Minibinder variants against a DUF6894 domain-containing protein

The starting design was an 81-residue helical minibinder, modelled with its second and third helices and the loop between them lying against a DUF6894 domain-containing protein from Alphaproteobacteria. All structures and changes in binding described here were predicted, not measured.

Target sequence: MGRFYFHVRAGDEITLDEEGTELPDLSAAEDEAVLAARELLAEAIKSGTPEVSEVLVIADEVGRPLSTVPLETVLPRFLKK

Starting design: SVRDLLKKIIEFLERRTDEKSKNVLNFFRMMQADEEISPLDMIEFIYEVFGSVVEDMGEEGLEEALRLMDEVKRMKAELAQ

Here is the predicted structure of the unmutated complex.
């Protein structure tokens, strides 16, 4: 078990996850980040302004980045050029 | 089947006139035309994207949207097994 933080980086901007989530391990945190990335993609699609350059950053309690999930990786093939 | 469910959702969105529904309709039509997308990926995108539309809806058409969303949730659970 550990507490993982899911920050969103868009270019030079970062939106911090201040709460965090208790999860069994990094693999579980990566699965959760994929779901969060899909939620962000859904909002972009709905708004008509798909920002696929955003990156989810999984961090620990001291802010150390452990892994990343770019929104581009959850983008369906039919939307890629 | 997932594709039959997607057809129903497309037909529902075609009866709506708001900008968000039109943006999502375009996305779902592109997904419908993709012959290589897996049923599991398809249902996941439906769940997130259509779910986002339903969350923003007022009362008009909500009952039908919720019935469709129930079908989405059931099919998603079946494919995860």
């Amino acid at each position: 078990m550990g507490r993982f933080y899911f920050h969103v980086r868009a270019g030079d901007e970062i939106t911090l996850d201040e709460e965090g989530t208790e999860l069994p391990d990094l693999s579980a945190a990566e699965d959760e980040a994929v779901l969060a990335a899909r939620e962000l993609l859904a909002e972009a699609i709905k708004s008509g302004t798909p920002e696929v350059s955003e990156v989810l950053v999984i961090a620990d309690e001291v802010g150390r980045p452990l892994s990343t999930v770019p929104l581009e990786t959850v983008l369906p093939r039919f939307l890629k050029k | 089947s997932v594709r039959d469910l997607l057809k129903k959702i497309i037909e529902f969105l075609e009866r709506r006139t708001d900008e968000k529904s039109k943006n999502v309709l375009n996305f779902f039509r592109m997904m419908q035309a993709d012959e290589e997308i897996s049923p599991l990926d398809m249902i996941e995108f439906i769940y997130e994207v259509f779910g986002s539309v339903v969350e923003d809806m007022g009362e008009e058409g909500l009952e039908e949207a919720l019935r469709l969303m129930d079908e989405v949730k059931r099919m998603k659970a079946e494919l995860a097994q």

The binder's Phe27 sat against a hydrophobic patch formed by the target's Ile45, Pro76, Phe78 and Leu79. Nearby, residues from both binder helices surrounded the target's Lys46, with Asn23 and Ser52 making hydrogen bonds and Asp56 a salt bridge. Helix 3 also ran past the target's Arg38 and Glu39. Each mutant was made from, and compared with, the best binder so far, called the template.

The first mutant, E36T, replaced a loop glutamate that formed a salt bridge with the target's Arg77. Predicted binding was essentially unchanged, and the swap was not kept. Thr36 hardly reached Arg77, which suggests that the bridge contributed little, as is common for charge pairs exposed to water.

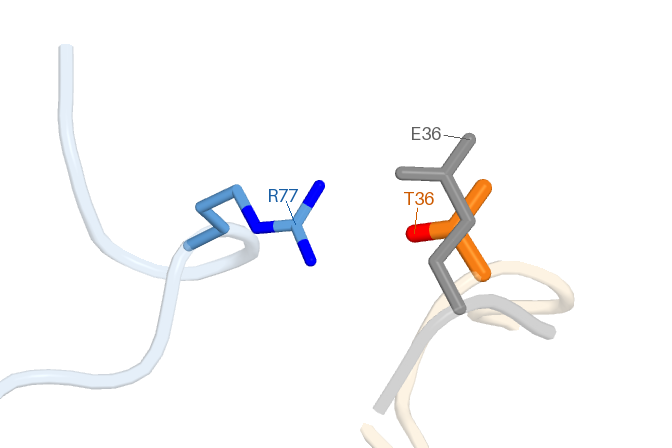
E36T beside the target's Arg77, with the old side chain in gray, the new one in orange and the target's residues in blue. The close-ups each come from a single predicted structure, whose polar contacts are dashed; only those that persist from model to model count as bonds in the text.

In the same loop, D34I put isoleucine in place of an aspartate resting on the target's Phe78. This was predicted to weaken binding greatly. No reliable bound model emerged, but aspartate may support a loop shape that a branched, hydrophobic residue cannot.

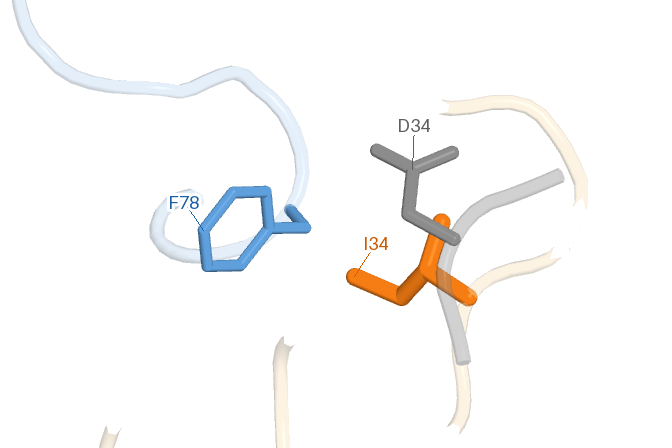
D34I next to the target's Phe78.

D34N and E44L together removed two negative charges, one beside the target's Phe78 and one paired with its Arg38. The pair was predicted to weaken binding. The binder's placement was uncertain, and the loss could not be assigned to either swap.

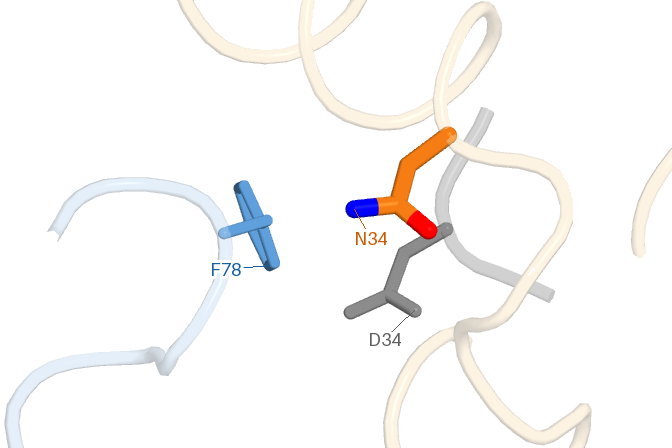
D34N with the target's Phe78.

M31N exchanged a helix 2 methionine, also touching the target's Phe78, for asparagine. Binding was predicted to weaken. There was no dependable structure to inspect, though a short polar amide would probably cover an aromatic ring less well than methionine.

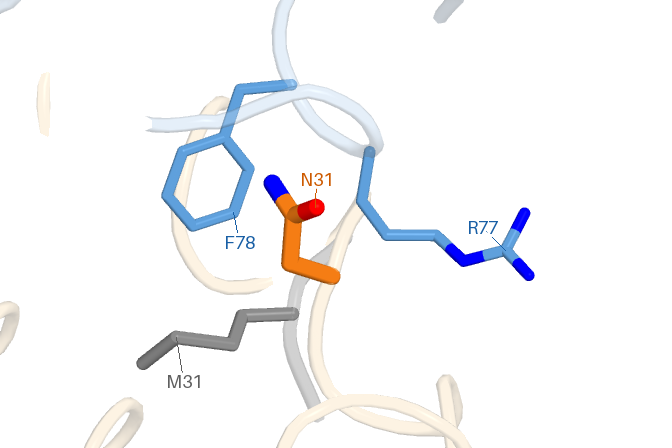
M31N near the target's Arg77 and Phe78.

The neighbouring methionine, which lay against the target's Phe78 and Leu79, was changed by M30I. The prediction was for weaker binding, with no trustworthy pose. Since isoleucine is also hydrophobic, methionine's reach and flexibility may have been what mattered.

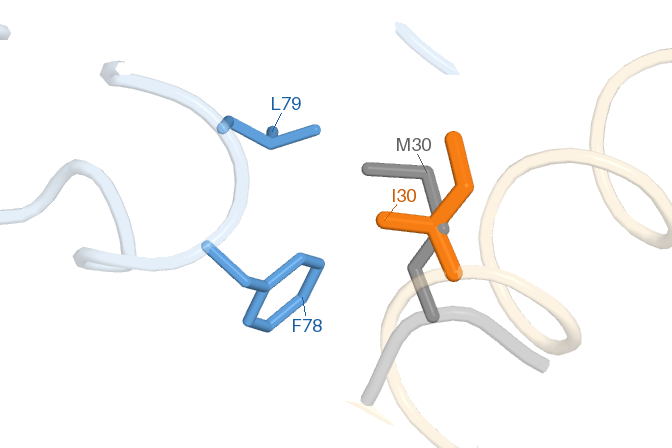
M30I beside the target's Phe78 and Leu79.

Another mutant combined F27Q, at the ring contacting the target's Ile45, Pro76, Phe78 and Leu79, with D34E, which lengthened the acid beside Phe78. Together they were predicted to weaken binding, and the complex could not be modelled with confidence. Lost aromatic packing was a plausible cause, but the two swaps were not separated.

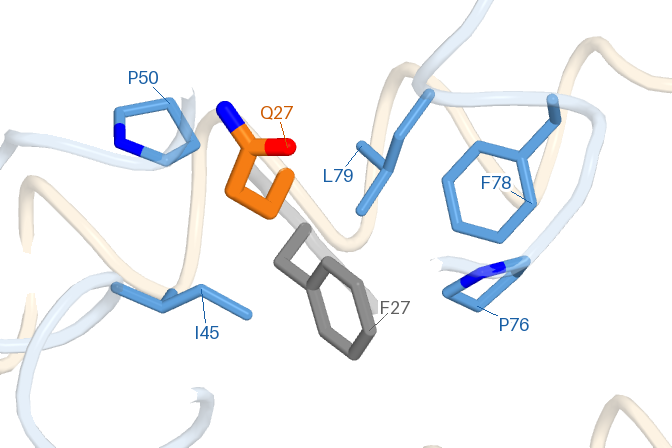
F27Q among the target's Ile45, Pro76, Phe78 and Leu79.

On helix 3, E48Y replaced a glutamate lying close to the target's Glu39. The swap was predicted to strengthen binding, and this mutant became the template. Tyr48 leaned on the target's Arg38 and hydrogen-bonded to the backbone of its Val74, although the binder's Val49 lost contact with the target's Ala42. The gain probably came from relieving charge repulsion and laying a ring against the arginine.

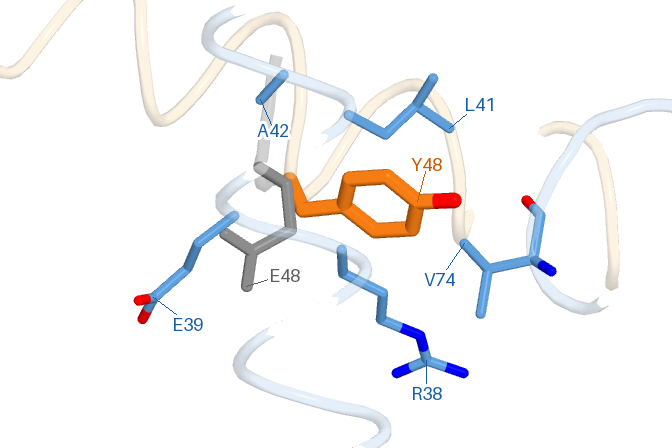
E48Y with the target's Arg38, Glu39 and Val74.

Y48R then put arginine where that tyrosine met the target's Arg38 and Val74. Predicted binding weakened, so tyrosine stayed. Arg48 still touched Arg38, and the binder's Val49 regained the target's Ala42, but the backbone hydrogen bond was gone. Bringing two positive charges together was likely part of the cost.

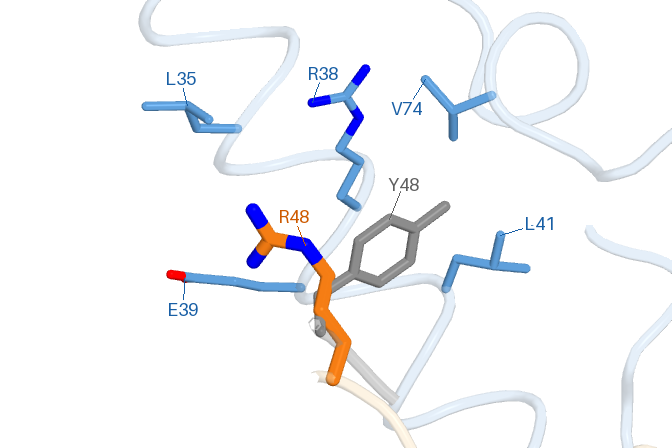
Y48R near the target's Arg38, Glu39 and Val74.

N23I removed an asparagine that touched the target's Lys46 and Gly48 and hydrogen-bonded to the Lys46 backbone. A large weakening of binding was predicted. The new contacts could not be established, but an isoleucine side chain cannot make that bond, which may explain the result.

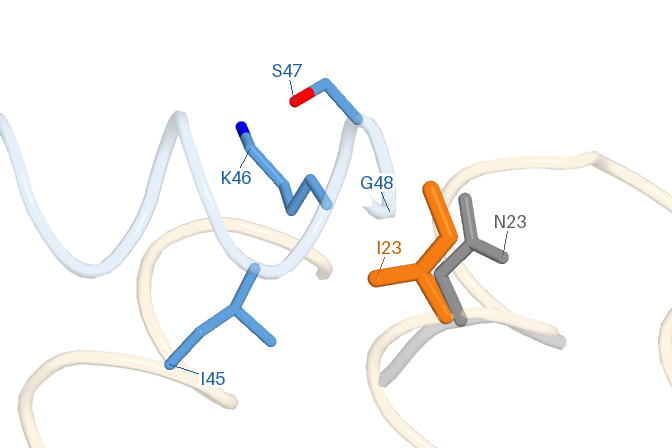
N23I laid onto the template's pose, beside the target's Ile45, Lys46, Ser47 and Gly48.

M30Y introduced a ring in place of the methionine spanning the target's Phe78 and Leu79. It was predicted to weaken binding. Tyr30 kept the contact with Phe78 but lost Leu79. As with isoleucine, a stiffer side chain seemed to fit this spot less well than methionine.

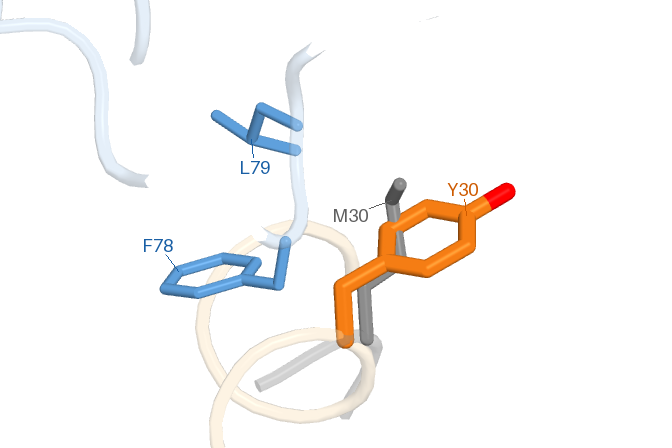
M30Y with the target's Phe78 and Leu79.

F45H changed a helix 3 phenylalanine that rested on the target's Pro76. Binding was predicted to strengthen, and the swap joined E48Y in the template. His45 still met Pro76, while the binder's Tyr48 gained contact with the target's Glu39, and Val49 with the target's Ala42. The smaller ring may have let helix 3 settle closer.

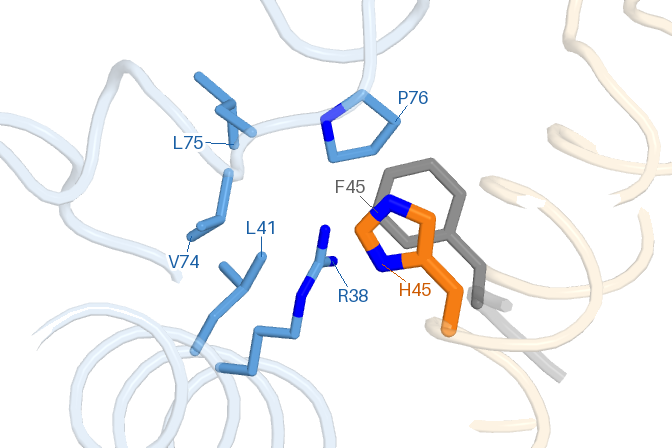
F45H near the target's Leu41, Val74 and Pro76.

I37M and E44I came together, the first at a loop residue with no consistent target contact and the second at a glutamate that by then only grazed the target's Arg38. This mutant was predicted to strengthen binding greatly, and both swaps were carried forward. Met37 reached the target's Phe78, and Ile44 lay against its Arg38. Added nonpolar packing was the likely reason, though the share due to each swap was unknown.

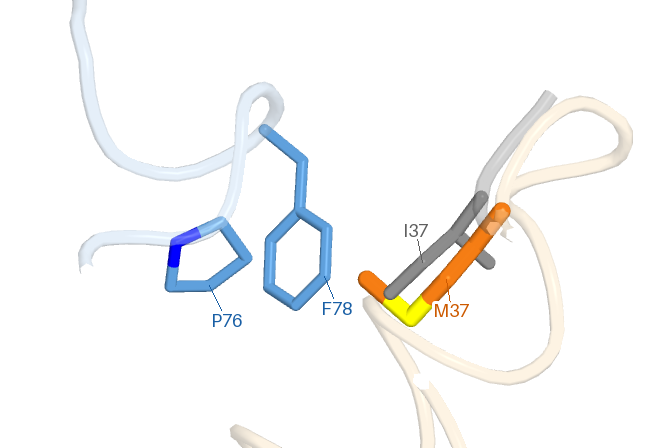
I37M beside the target's Pro76 and Phe78.

F27N placed a small amide where the binder's ring met the target's Ile45, Pro76, Phe78 and Leu79. Predicted binding weakened sharply. Asn27 retained only Ile45 and Phe78, and the binder's Met30 lost Leu79. New contacts from the binder's Met37 to Pro76 and His45 to Phe78 apparently could not make up for a ring covering the whole patch.

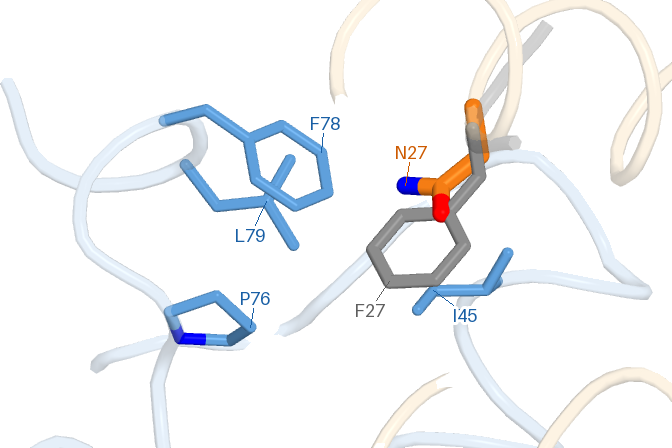
F27N among the target's Ile45, Pro76, Phe78 and Leu79.

With Y48D, aspartate replaced the tyrosine lying across the target's Arg38 and Glu39. The swap was predicted to weaken binding substantially, and it yielded no convincing pose. It presumably gave up the ring's packing while returning a negative charge to the vicinity of Glu39.

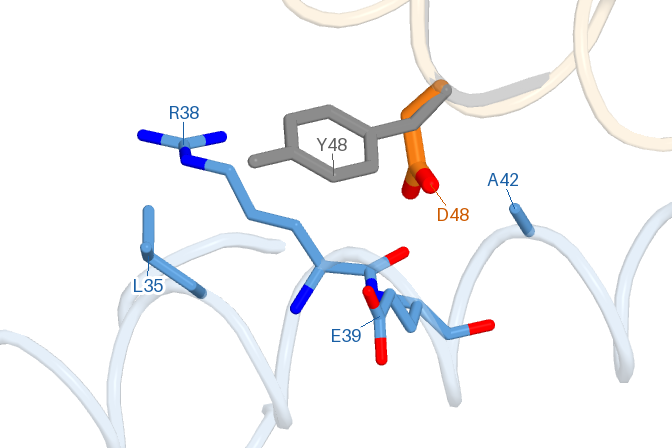
Y48D laid onto the template's pose, near the target's Arg38 and Glu39.

S52Y enlarged a serine that touched the target's Lys46 and hydrogen-bonded to it through both side chain and backbone. Much weaker binding was predicted. Tyr52 lay against the target's Ala42 and Glu43 instead, and the binder's Met30 came away from the target's Leu79. The ring was probably too bulky to preserve the close polar fit around the lysine.

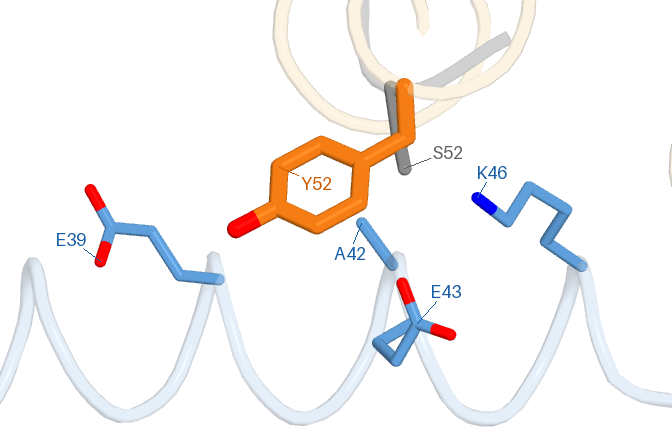
S52Y with the target's Ala42, Glu43 and Lys46.

H45F restored phenylalanine at the histidine touching the target's Pro76, and was paired with A65G in helix 4, where alanine made no lasting target contact. The combination was predicted to weaken binding markedly. Phe45 touched the target's Leu41 and Val74 as well as Pro76, and Gly65 stayed off the interface, so the contacts did not explain the loss. Undoing F45H may have contributed, as may glycine's tendency to destabilize helices.

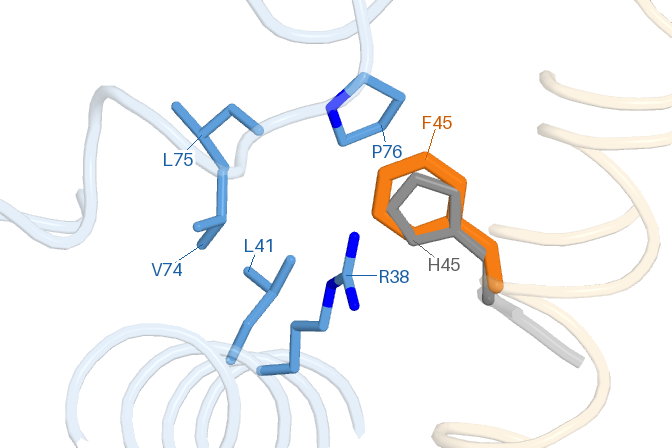
H45F beside the target's Leu41, Val74 and Pro76.

The best design overall carried I37M, E44I, F45H and E48Y. Its interface was modelled with confidence, and it was predicted to bind far more strongly than the starting design.

Final design: SVRDLLKKIIEFLERRTDEKSKNVLNFFRMMQADEEMSPLDMIIHIYYVFGSVVEDMGEEGLEEALRLMDEVKRMKAELAQ

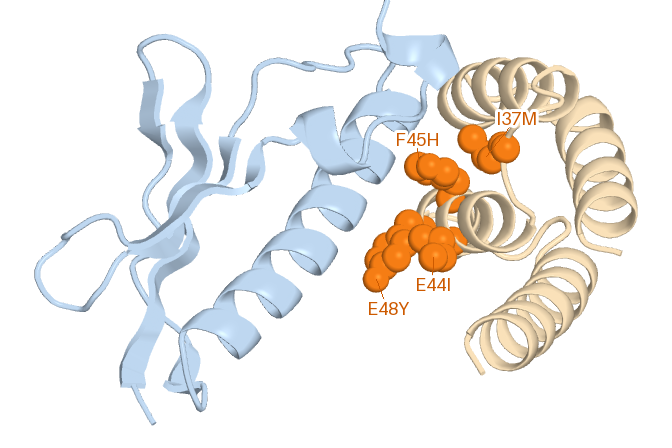
The final complex, with the target in pale blue, the binder in pale orange and the side chains that differ from the start as orange spheres.

Against this target, the predictions favored a binder that covered three areas. At the hydrophobic patch around the target's Pro76 and Phe78, they favored an aromatic Phe27, flexible methionines at binder positions 30 and 31, histidine over phenylalanine at 45, and Asp34 retained in the loop. Around the target's Lys46, they favored the small hydrogen-bonding side chains of Asn23 and Ser52. Facing the target's Arg38 and Glu39, they favored a neutral tyrosine at binder position 48. The nonpolar Met37 and Ile44 were favored as a pair, whereas the salt bridge from the binder's Glu36 appeared dispensable. The swaps to avoid, by the same predictions, were a charge of either sign at 48, short polar residues at 27 or 31, branched or aromatic replacements at 30, isoleucine at 23 or 34, and a bulky ring at 52.